# Side-chain swaps in a minibinder against a DUF4440 protein

The starting design was an 86-residue, three-helix minibinder lying against a DUF4440 domain-containing protein from the FCB group, mostly along the target's loops. All structures and outcomes here are computed, with no affinity measurements behind them.

Target sequence: MRLRILAVGLVLVTGPGQAQEVDQEPSVELPAALARVLTDYEAAWRRGDAAGLARLFVEDGFVLSPRLPPIRGRGRIEEHYAGDGSTLLLRAIAYATEGSVGYVIGGYRYRKGPDVGTFTLTLQRAPGGRWLIVSDMDNSDRPRAR

Starting binder: NPMIDMIYKMNKEDQAELLAEFQEQLAEAQALNKQATARLGALMAQDDNSPAEEAEMSALVGLINELHTARTELKVYIFILKELQA

This is the structural model for those sequences.
């Protein structure tokens, strides 16, 4: 039985006419402690550091991906990120905090240019002031292949 | 999710075969992701890029994004299959 999730054919796709490299609006300025969450995420992702990524979450945190059941718990999140990594640029679009709860809405991309997806982080501030991720919801812009 | 629905309907032998196939596909996708990421990073580190290099960078971004989607899906399917085999 052979089912292939990814049909890998290396075809150099040139996107004429629609391939304008338009840089996005800059990231909104975040308070330093929220900005640290995004920069730590970028750094861990670029390093392929699954343990580092998982430590950004609360113990009972969530990774939410399109059309998939949730990945729940720091241990499961670490397993989920194992072997991952790429260039990653995160852009903040909006945020708010109230007491020990907050959120960041953002976009992600792999180089300068338009975001390839958007995300929402819900956040909780630990004692000592560090913000941790309660949920990381991915909203990929890519059309679904059928 | 149709793939997940199908996985739950399969017998244990078919599930084990699919698990092995998905593990192989994940390893392939991870290796390709590492290669594409390294190439994109090298091009981004240059002071400038030719038009051919810019086209290659655009293609690499698309590939990395597709690999991210595929790897994410495979990991969830593999997790489910492993639980069903236990």
């Amino acid at each position: 039985m052979r089912l292939r999730i990814l049909a890998v054919g290396l075809v150099l796709v040139t996107g004429p006419g629609q391939a304008q490299e338009v840089d996005q609006e800059p990231s909104v300025e975040l308070p330093a402690a929220l900005a640290r969450v995004l920069t730590d995420y970028e750094a861990a992702w670029r390093r392929g550091d699954a343990a580092g990524l998982a430590r950004l979450f609360v113990e009972d945190g969530f990774v939410l991906s399109p059309r998939l059941p949730p990945i729940r718990g720091r241990g499961r999140i670490e397993e989920h990120y194992a072997g991952d990594g790429s260039t990653l640029l995160l852009r903040a679009i909006a945020y708010a905090t109230e007491g020990s709860v907050g959120y960041v809405i953002g976009g992600y991309r792999y180089r300068k240019g338009p975001d390839v997806g958007t995300f929402t982080l819900t956040l909780q501030r630990a004692p000592g002031g560090r913000w941790l991720i309660v949920s990381d919801m991915d909203n990929s812009d890519r059309p679904r292949a059928r | 999710n149709p793939m997940i629905d199908m996985i739950y309907k399969m017998n244990k032998e078919d599930q084990a075969e699919l698990l092995a196939e998905f593990q192989e596909q994940l390893a392939e996708a991870q290796a390709l992701n590492k290669q594409a990421t390294a190439r994109l990073g090298a091009l981004m580190a240059q002071d400038d890029n030719s038009p051919a290099e810019e086209a290659e960078m655009s293609a690499l971004v698309g590939l990395i994004n597709e690999l991210h989607t595929a790897r994410t899906e495979l990991k969830v399917y593999i997790f489910i299959l492993k639980e069903l085999q236990a």

Helix 2 followed the target's N-terminal segment and its Ala82–Thr87 loop. Helix 3 ran from target Arg111 and Tyr110 past Trp45 to Leu68 and Arg76, while helix 1 touched Leu3 and Pro69. Each candidate was built on and compared with the reference, the best design so far, initially this one.

## A55E, V61I, L67M and R71F

Binder Val61 lay against target Tyr110 and Arg111, Leu67 met target Leu6, and Arg71 paired with target Asp84; Ala55 had no stable partner. Incorporating these swaps was predicted to reduce affinity sharply. No reliable binding arrangement emerged, leaving the cause unresolved.

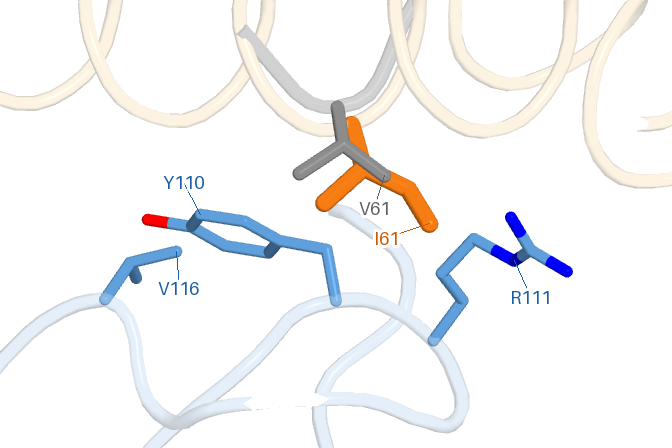
V61I, overlaid on the earlier design's pose, near target Tyr110, Arg111 and Val116, with the old side chain gray, the new one orange and target residues blue. Only one of the repeated predictions is pictured each time, with dashes for its possible hydrogen bonds; the discussion ignores those that don't recur across predictions.

## P2E, Q25M, Q30R and F79R

Binder Gln25 hydrogen-bonded to the backbone of target Leu3 and Ile5, and Gln30 to that of Ala82. Phe79 rested against target Arg76, and Pro2 grazed target Arg67. With these swaps, the modelled binder appeared to bind less tightly. Arg30 kept its bond and Arg79 stayed beside target Arg76, but Glu2 and Met25 found no partners. Neighbouring contacts with target Leu3, Arg4 and Ile5 vanished, possibly because methionine could not replace glutamine's hydrogen bonds.

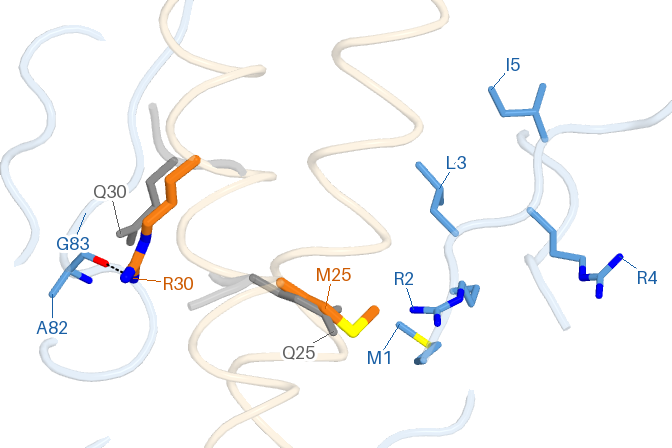
Q25M and Q30R with target Met1 through Ile5, Ala82 and Gly83.

## F22L, Q30M, V61T and E66T

Binder Phe22 contacted target Ile5 and Glu66 brushed target Leu6, while Gln30 and Val61 met target Ala82 and Tyr110/Arg111, respectively. This variant was predicted to engage the target far less strongly than the reference. Its placement was too uncertain to single out any swap.

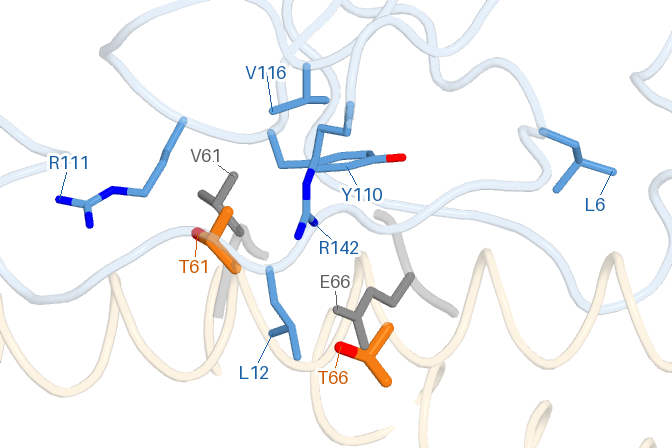
V61T and E66T with target Leu6, Tyr110, Arg111 and Arg142.

## E21W, M57E, E66W and T72L

Binder Glu21 touched target Arg2 and bonded to the Leu3 backbone, and Met57 leaned on target Arg111. Glu66 and Thr72 made only glancing contacts. Predicted engagement fell steeply, and no dependable complex was available to explain why.

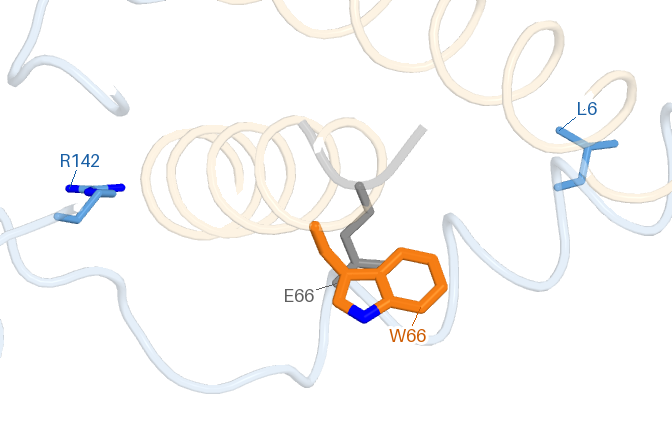
E66W with target Leu6 and Arg142.

## Q30R

Binder Gln30, on helix 2, bonded to the target Ala82 backbone. Incorporating Q30R alone was predicted to reduce affinity. Arginine kept that bond, touched target Gly83 and formed a salt bridge with Asp84. However, the binder's N-terminus released target Arg67 and Pro69, and binder His68 left target Trp45, suggesting that the local gain cost fit elsewhere.

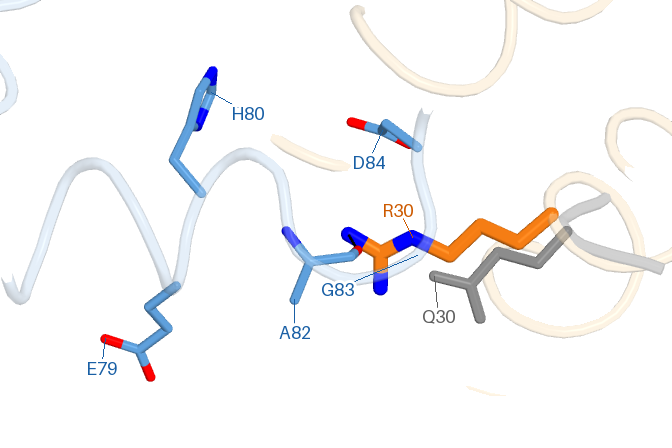
Q30R with target His80, Ala82, Gly83 and Asp84.

## L74M

Binder Leu74, on helix 3, sat against target Ile5. With L74M, the binder appeared to bind less tightly in the model. Methionine made no lasting contact, and nearby packing against target Leu3 and Leu6 disappeared. Branched leucine probably supported this hydrophobic stretch better than a flexible chain did.

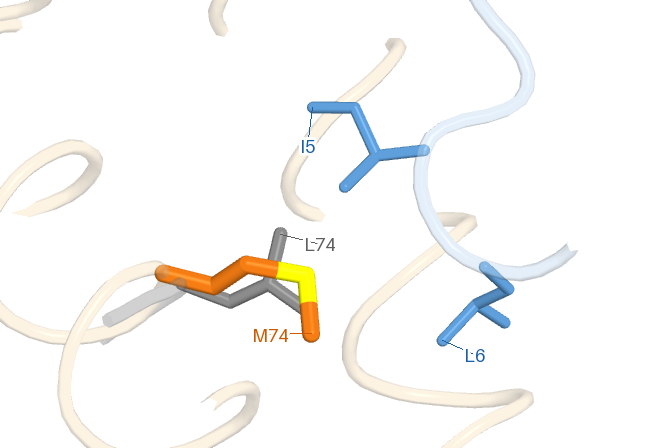
L74M with target Ile5 and Leu6.

## Q30H, T37S, G62W and V76W

Binder Gln30 and Thr37 met target Ala82 and Ser86, Val76 nestled against target Leu68 and Pro69, and Gly62 was unengaged. Computed binding was much weaker than for the reference. His30 switched to target Gly83, Ser37 kept its partner, Trp62 reached target Val8, and Trp76 met target Arg67 and Leu68. The binder's N-terminus lost target Arg67 and Pro69, perhaps displaced by Trp76, although that swap was not isolated.

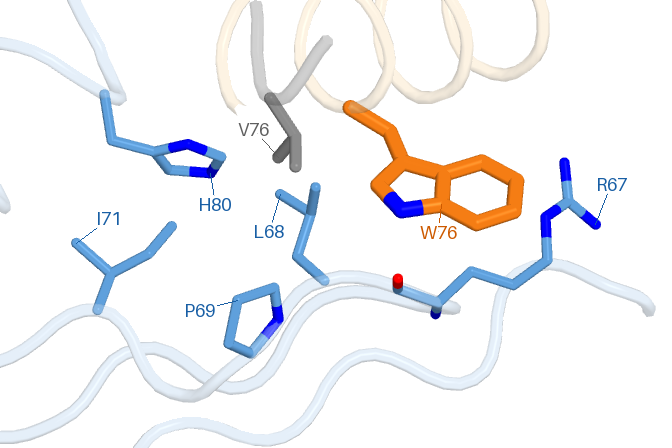
V76W with target Arg67, Leu68 and Pro69.

## M3S, D14L, L40R and E66R

Binder Leu40 lay against target Thr87 and Tyr110. Met3 and Glu66 skimmed the target's N-terminal segment, and Asp14 had no partner. Engagement was predicted to fade markedly, with no trustworthy placement. Added positive charge near target Arg111 and Arg142 was one possible cause.

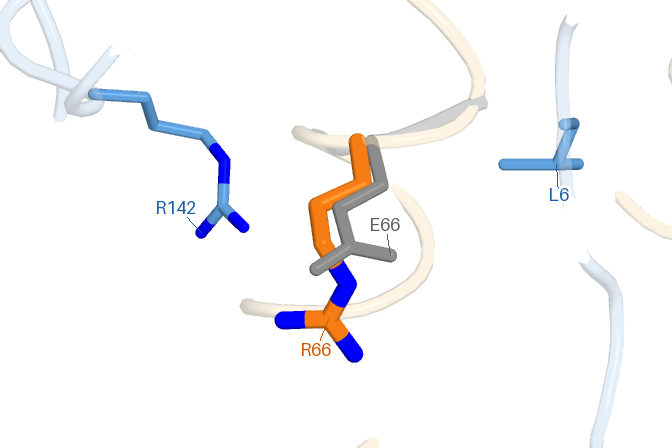
E66R, overlaid on the earlier design's pose, with target Leu6 and Arg142.

## L18M, E21Q, M57V and E73M

Binder Leu18 and Glu21 held target Leu3, Met57 met target Arg111, and Glu73 touched target Leu68. Incorporating these swaps greatly reduced predicted affinity. The complex was too poorly defined to reveal why.

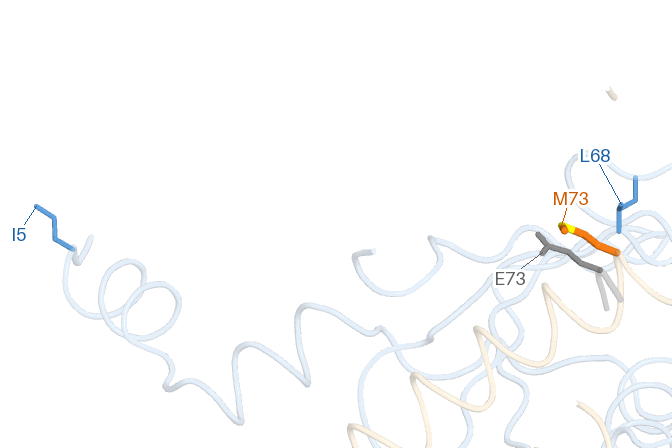
E73M with target Ile5 and Leu68.

## V61I

Binder Val61, on helix 3, fitted against target Tyr110 and Arg111. With V61I alone, the modelled binder appeared to bind far less tightly. Isoleucine retained only Arg111, and binder His68 lost target Trp45, despite new polar contacts elsewhere. The site probably had little room for a larger side chain, which may also have hurt the earlier candidate containing V61I.

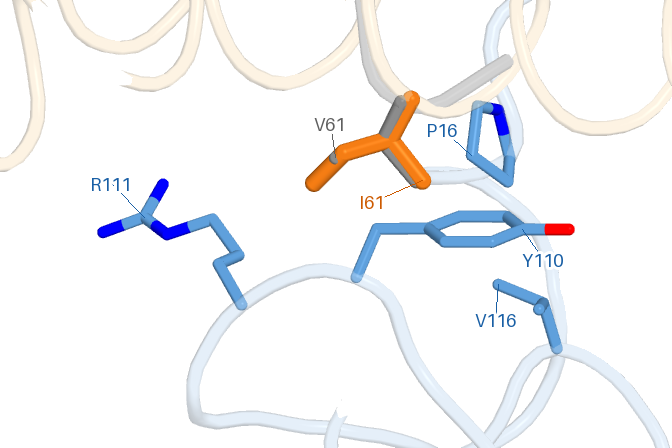
V61I with target Pro16, Tyr110, Arg111 and Val116.

## Q25W

Binder Gln25 bonded to the backbone of target Leu3 and Ile5 and lay along Arg4. The Q25W variant was predicted to engage less strongly than the reference. The binder shifted, tryptophan merely grazed target Met1, and neighbouring contacts with that segment were lost. As with methionine, the position seemed to miss its polar tip.

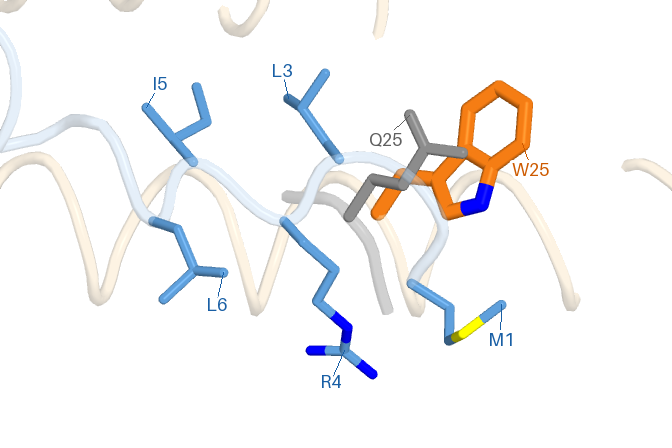
Q25W with target Met1, Leu3, Arg4 and Ile5.

## E28Q

Binder Glu28, on helix 2, formed a salt bridge with target Arg4. Predicted engagement faded with E28Q. Glutamine found no partner, and contacts with target Leu3 and Ile5 also lapsed. The charge probably helped pin the target's N-terminal segment in this design.

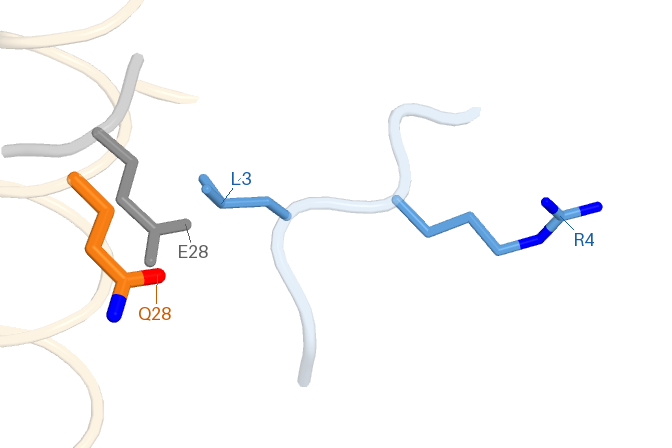
E28Q with target Leu3 and Arg4.

## E17K, E28Y, N33D and E66R

Binder Glu17 and Asn33 bonded to the backbone of target Met1 and Gly85, Glu28 paired with target Arg4, and Glu66 brushed target Leu6. Incorporating these swaps was predicted to reduce affinity severely, and no credible arrangement resulted. Removing the Glu28 charge may have contributed, as E28Q suggested.

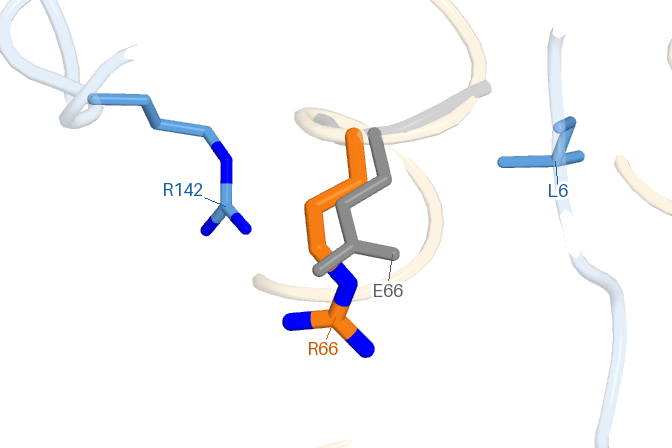
E66R, overlaid on the earlier design's pose, beside target Leu6 and Arg142.

## N65H

Binder Asn65, on helix 3, touched target Tyr110 and Val116. With N65H, the binder was predicted to bind more tightly, and this candidate became the reference. Histidine kept both partners, reached target Tyr108, and hydrogen-bonded to Tyr110, Ser140 and the Val116 backbone. Its ring likely suited a surface offering both aromatic and polar groups.

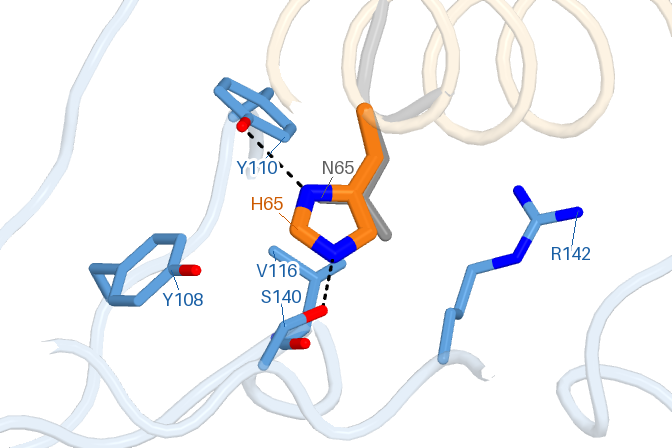
N65H with target Tyr108, Tyr110, Val116 and Ser140.

## F79R

Binder Phe79, late in helix 3, rested against target Arg76. The F79R variant was predicted to engage about as strongly as the N65H reference, which was retained. Arg79 sat near the like-charged target Arg76, while binder Glu83 gained a salt bridge to that residue. The two effects may have cancelled.

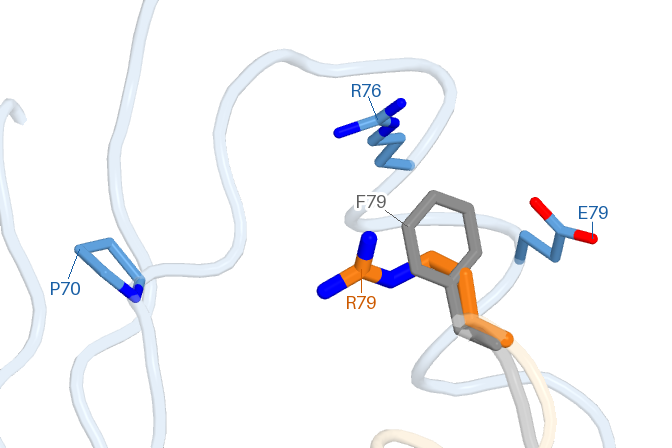
F79R with target Pro70, Arg76 and Glu79.

## S58D

Binder Ser58, on helix 3, had no consistent target contact. Predicted engagement dropped sharply with S58D. Aspartate formed a salt bridge with target Arg111, while binder Gln30 lost its bond to target Ala82. These contacts did not explain so large a decline, though repulsion from nearby target Glu21 was possible.

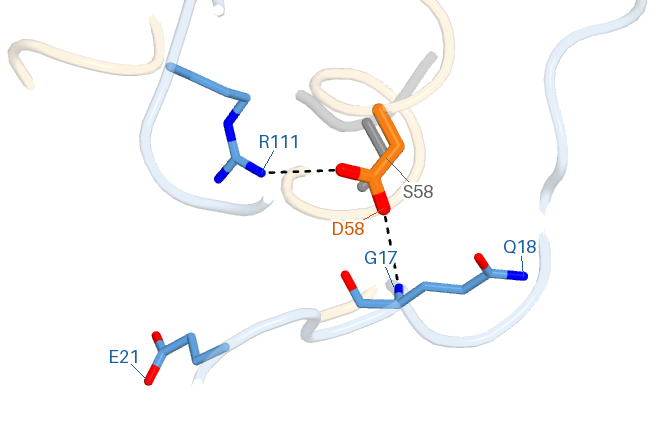
S58D with target Gly17, Gln18, Glu21 and Arg111.

## Q25E, V61S, R71M and F79R

Binder Gln25 held target Leu3 through Ile5, Val61 met target Tyr110 and Arg111, Arg71 paired with target Asp84, and Phe79 touched target Arg76. Incorporating these swaps was predicted to boost affinity, and all were carried forward.

Glu25 kept target Arg4 and the Ile5 backbone bond, plausibly helped by its negative charge. Ser61 retained target Arg111, which binder Leu40 and Ser58 now also engaged. Met71 only skimmed target Asp84, and Arg79 remained near target Arg76. Binder His65 gave up target Tyr108 and its hydrogen bonds to Tyr110 and Val116. No single swap could be credited, and F79R alone had been neutral.

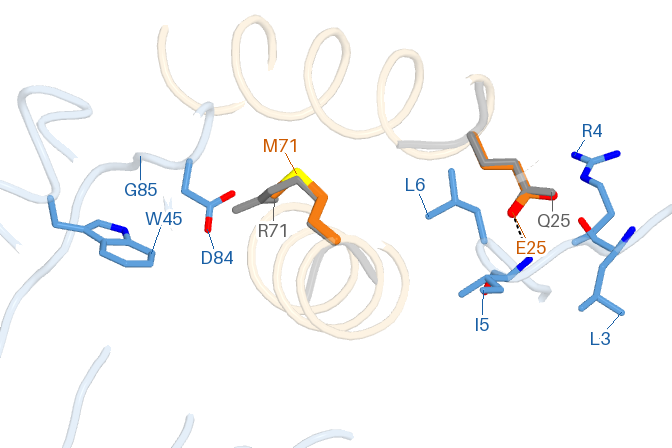
Q25E and R71M with target Arg4, Ile5, Trp45 and Asp84.

## The resulting design

The best design combined N65H with Q25E, V61S, R71M and F79R. Its predicted binding far exceeded that of the start, and its interface was modelled with confidence.

Final binder: NPMIDMIYKMNKEDQAELLAEFQEELAEAQALNKQATARLGALMAQDDNSPAEEAEMSALSGLIHELHTAMTELKVYIRILKELQA

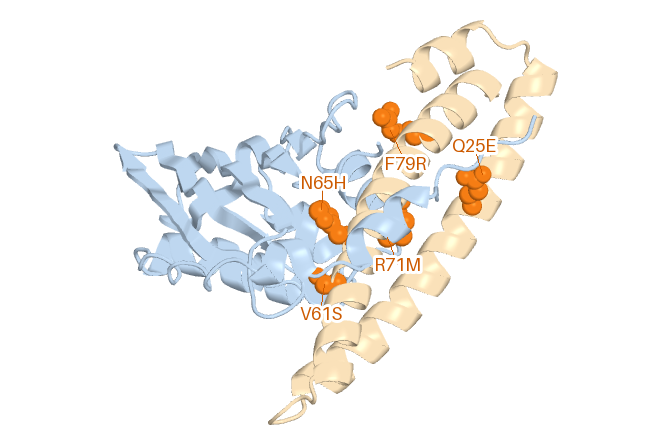
The final complex, with the target pale blue, the binder pale orange and side chains differing from the start as orange spheres.

## What the predictions favored

Along the target's N-terminal segment, the predictions favored glutamine or glutamate at binder position 25 and leucine at 74, with Phe22 and Tyr77 also covering target Ile5. Glutamate was preferred to glutamine at 28, although its salt bridge was absent from the final interface.

Around target Tyr110 and Arg111, they favored histidine at binder position 65 and a small side chain at 61, surrounded by binder Leu40, Met44, Glu54, Met57, Ser58 and Ile64. Elsewhere, binder Glu66, Lys75 and Glu83 supplied complementary charges to target Arg142, Asp84 and Arg76, while binder His68 met target Trp45 and binder Val76 covered target Leu68 and Pro69. Position 79 accepted either phenylalanine or arginine.

The predictions argued against large nonpolar residues at binder position 25, isoleucine at 61 and methionine at 74. They also disfavored Arg30 and Asp58, each of which added a salt bridge yet lowered predicted binding.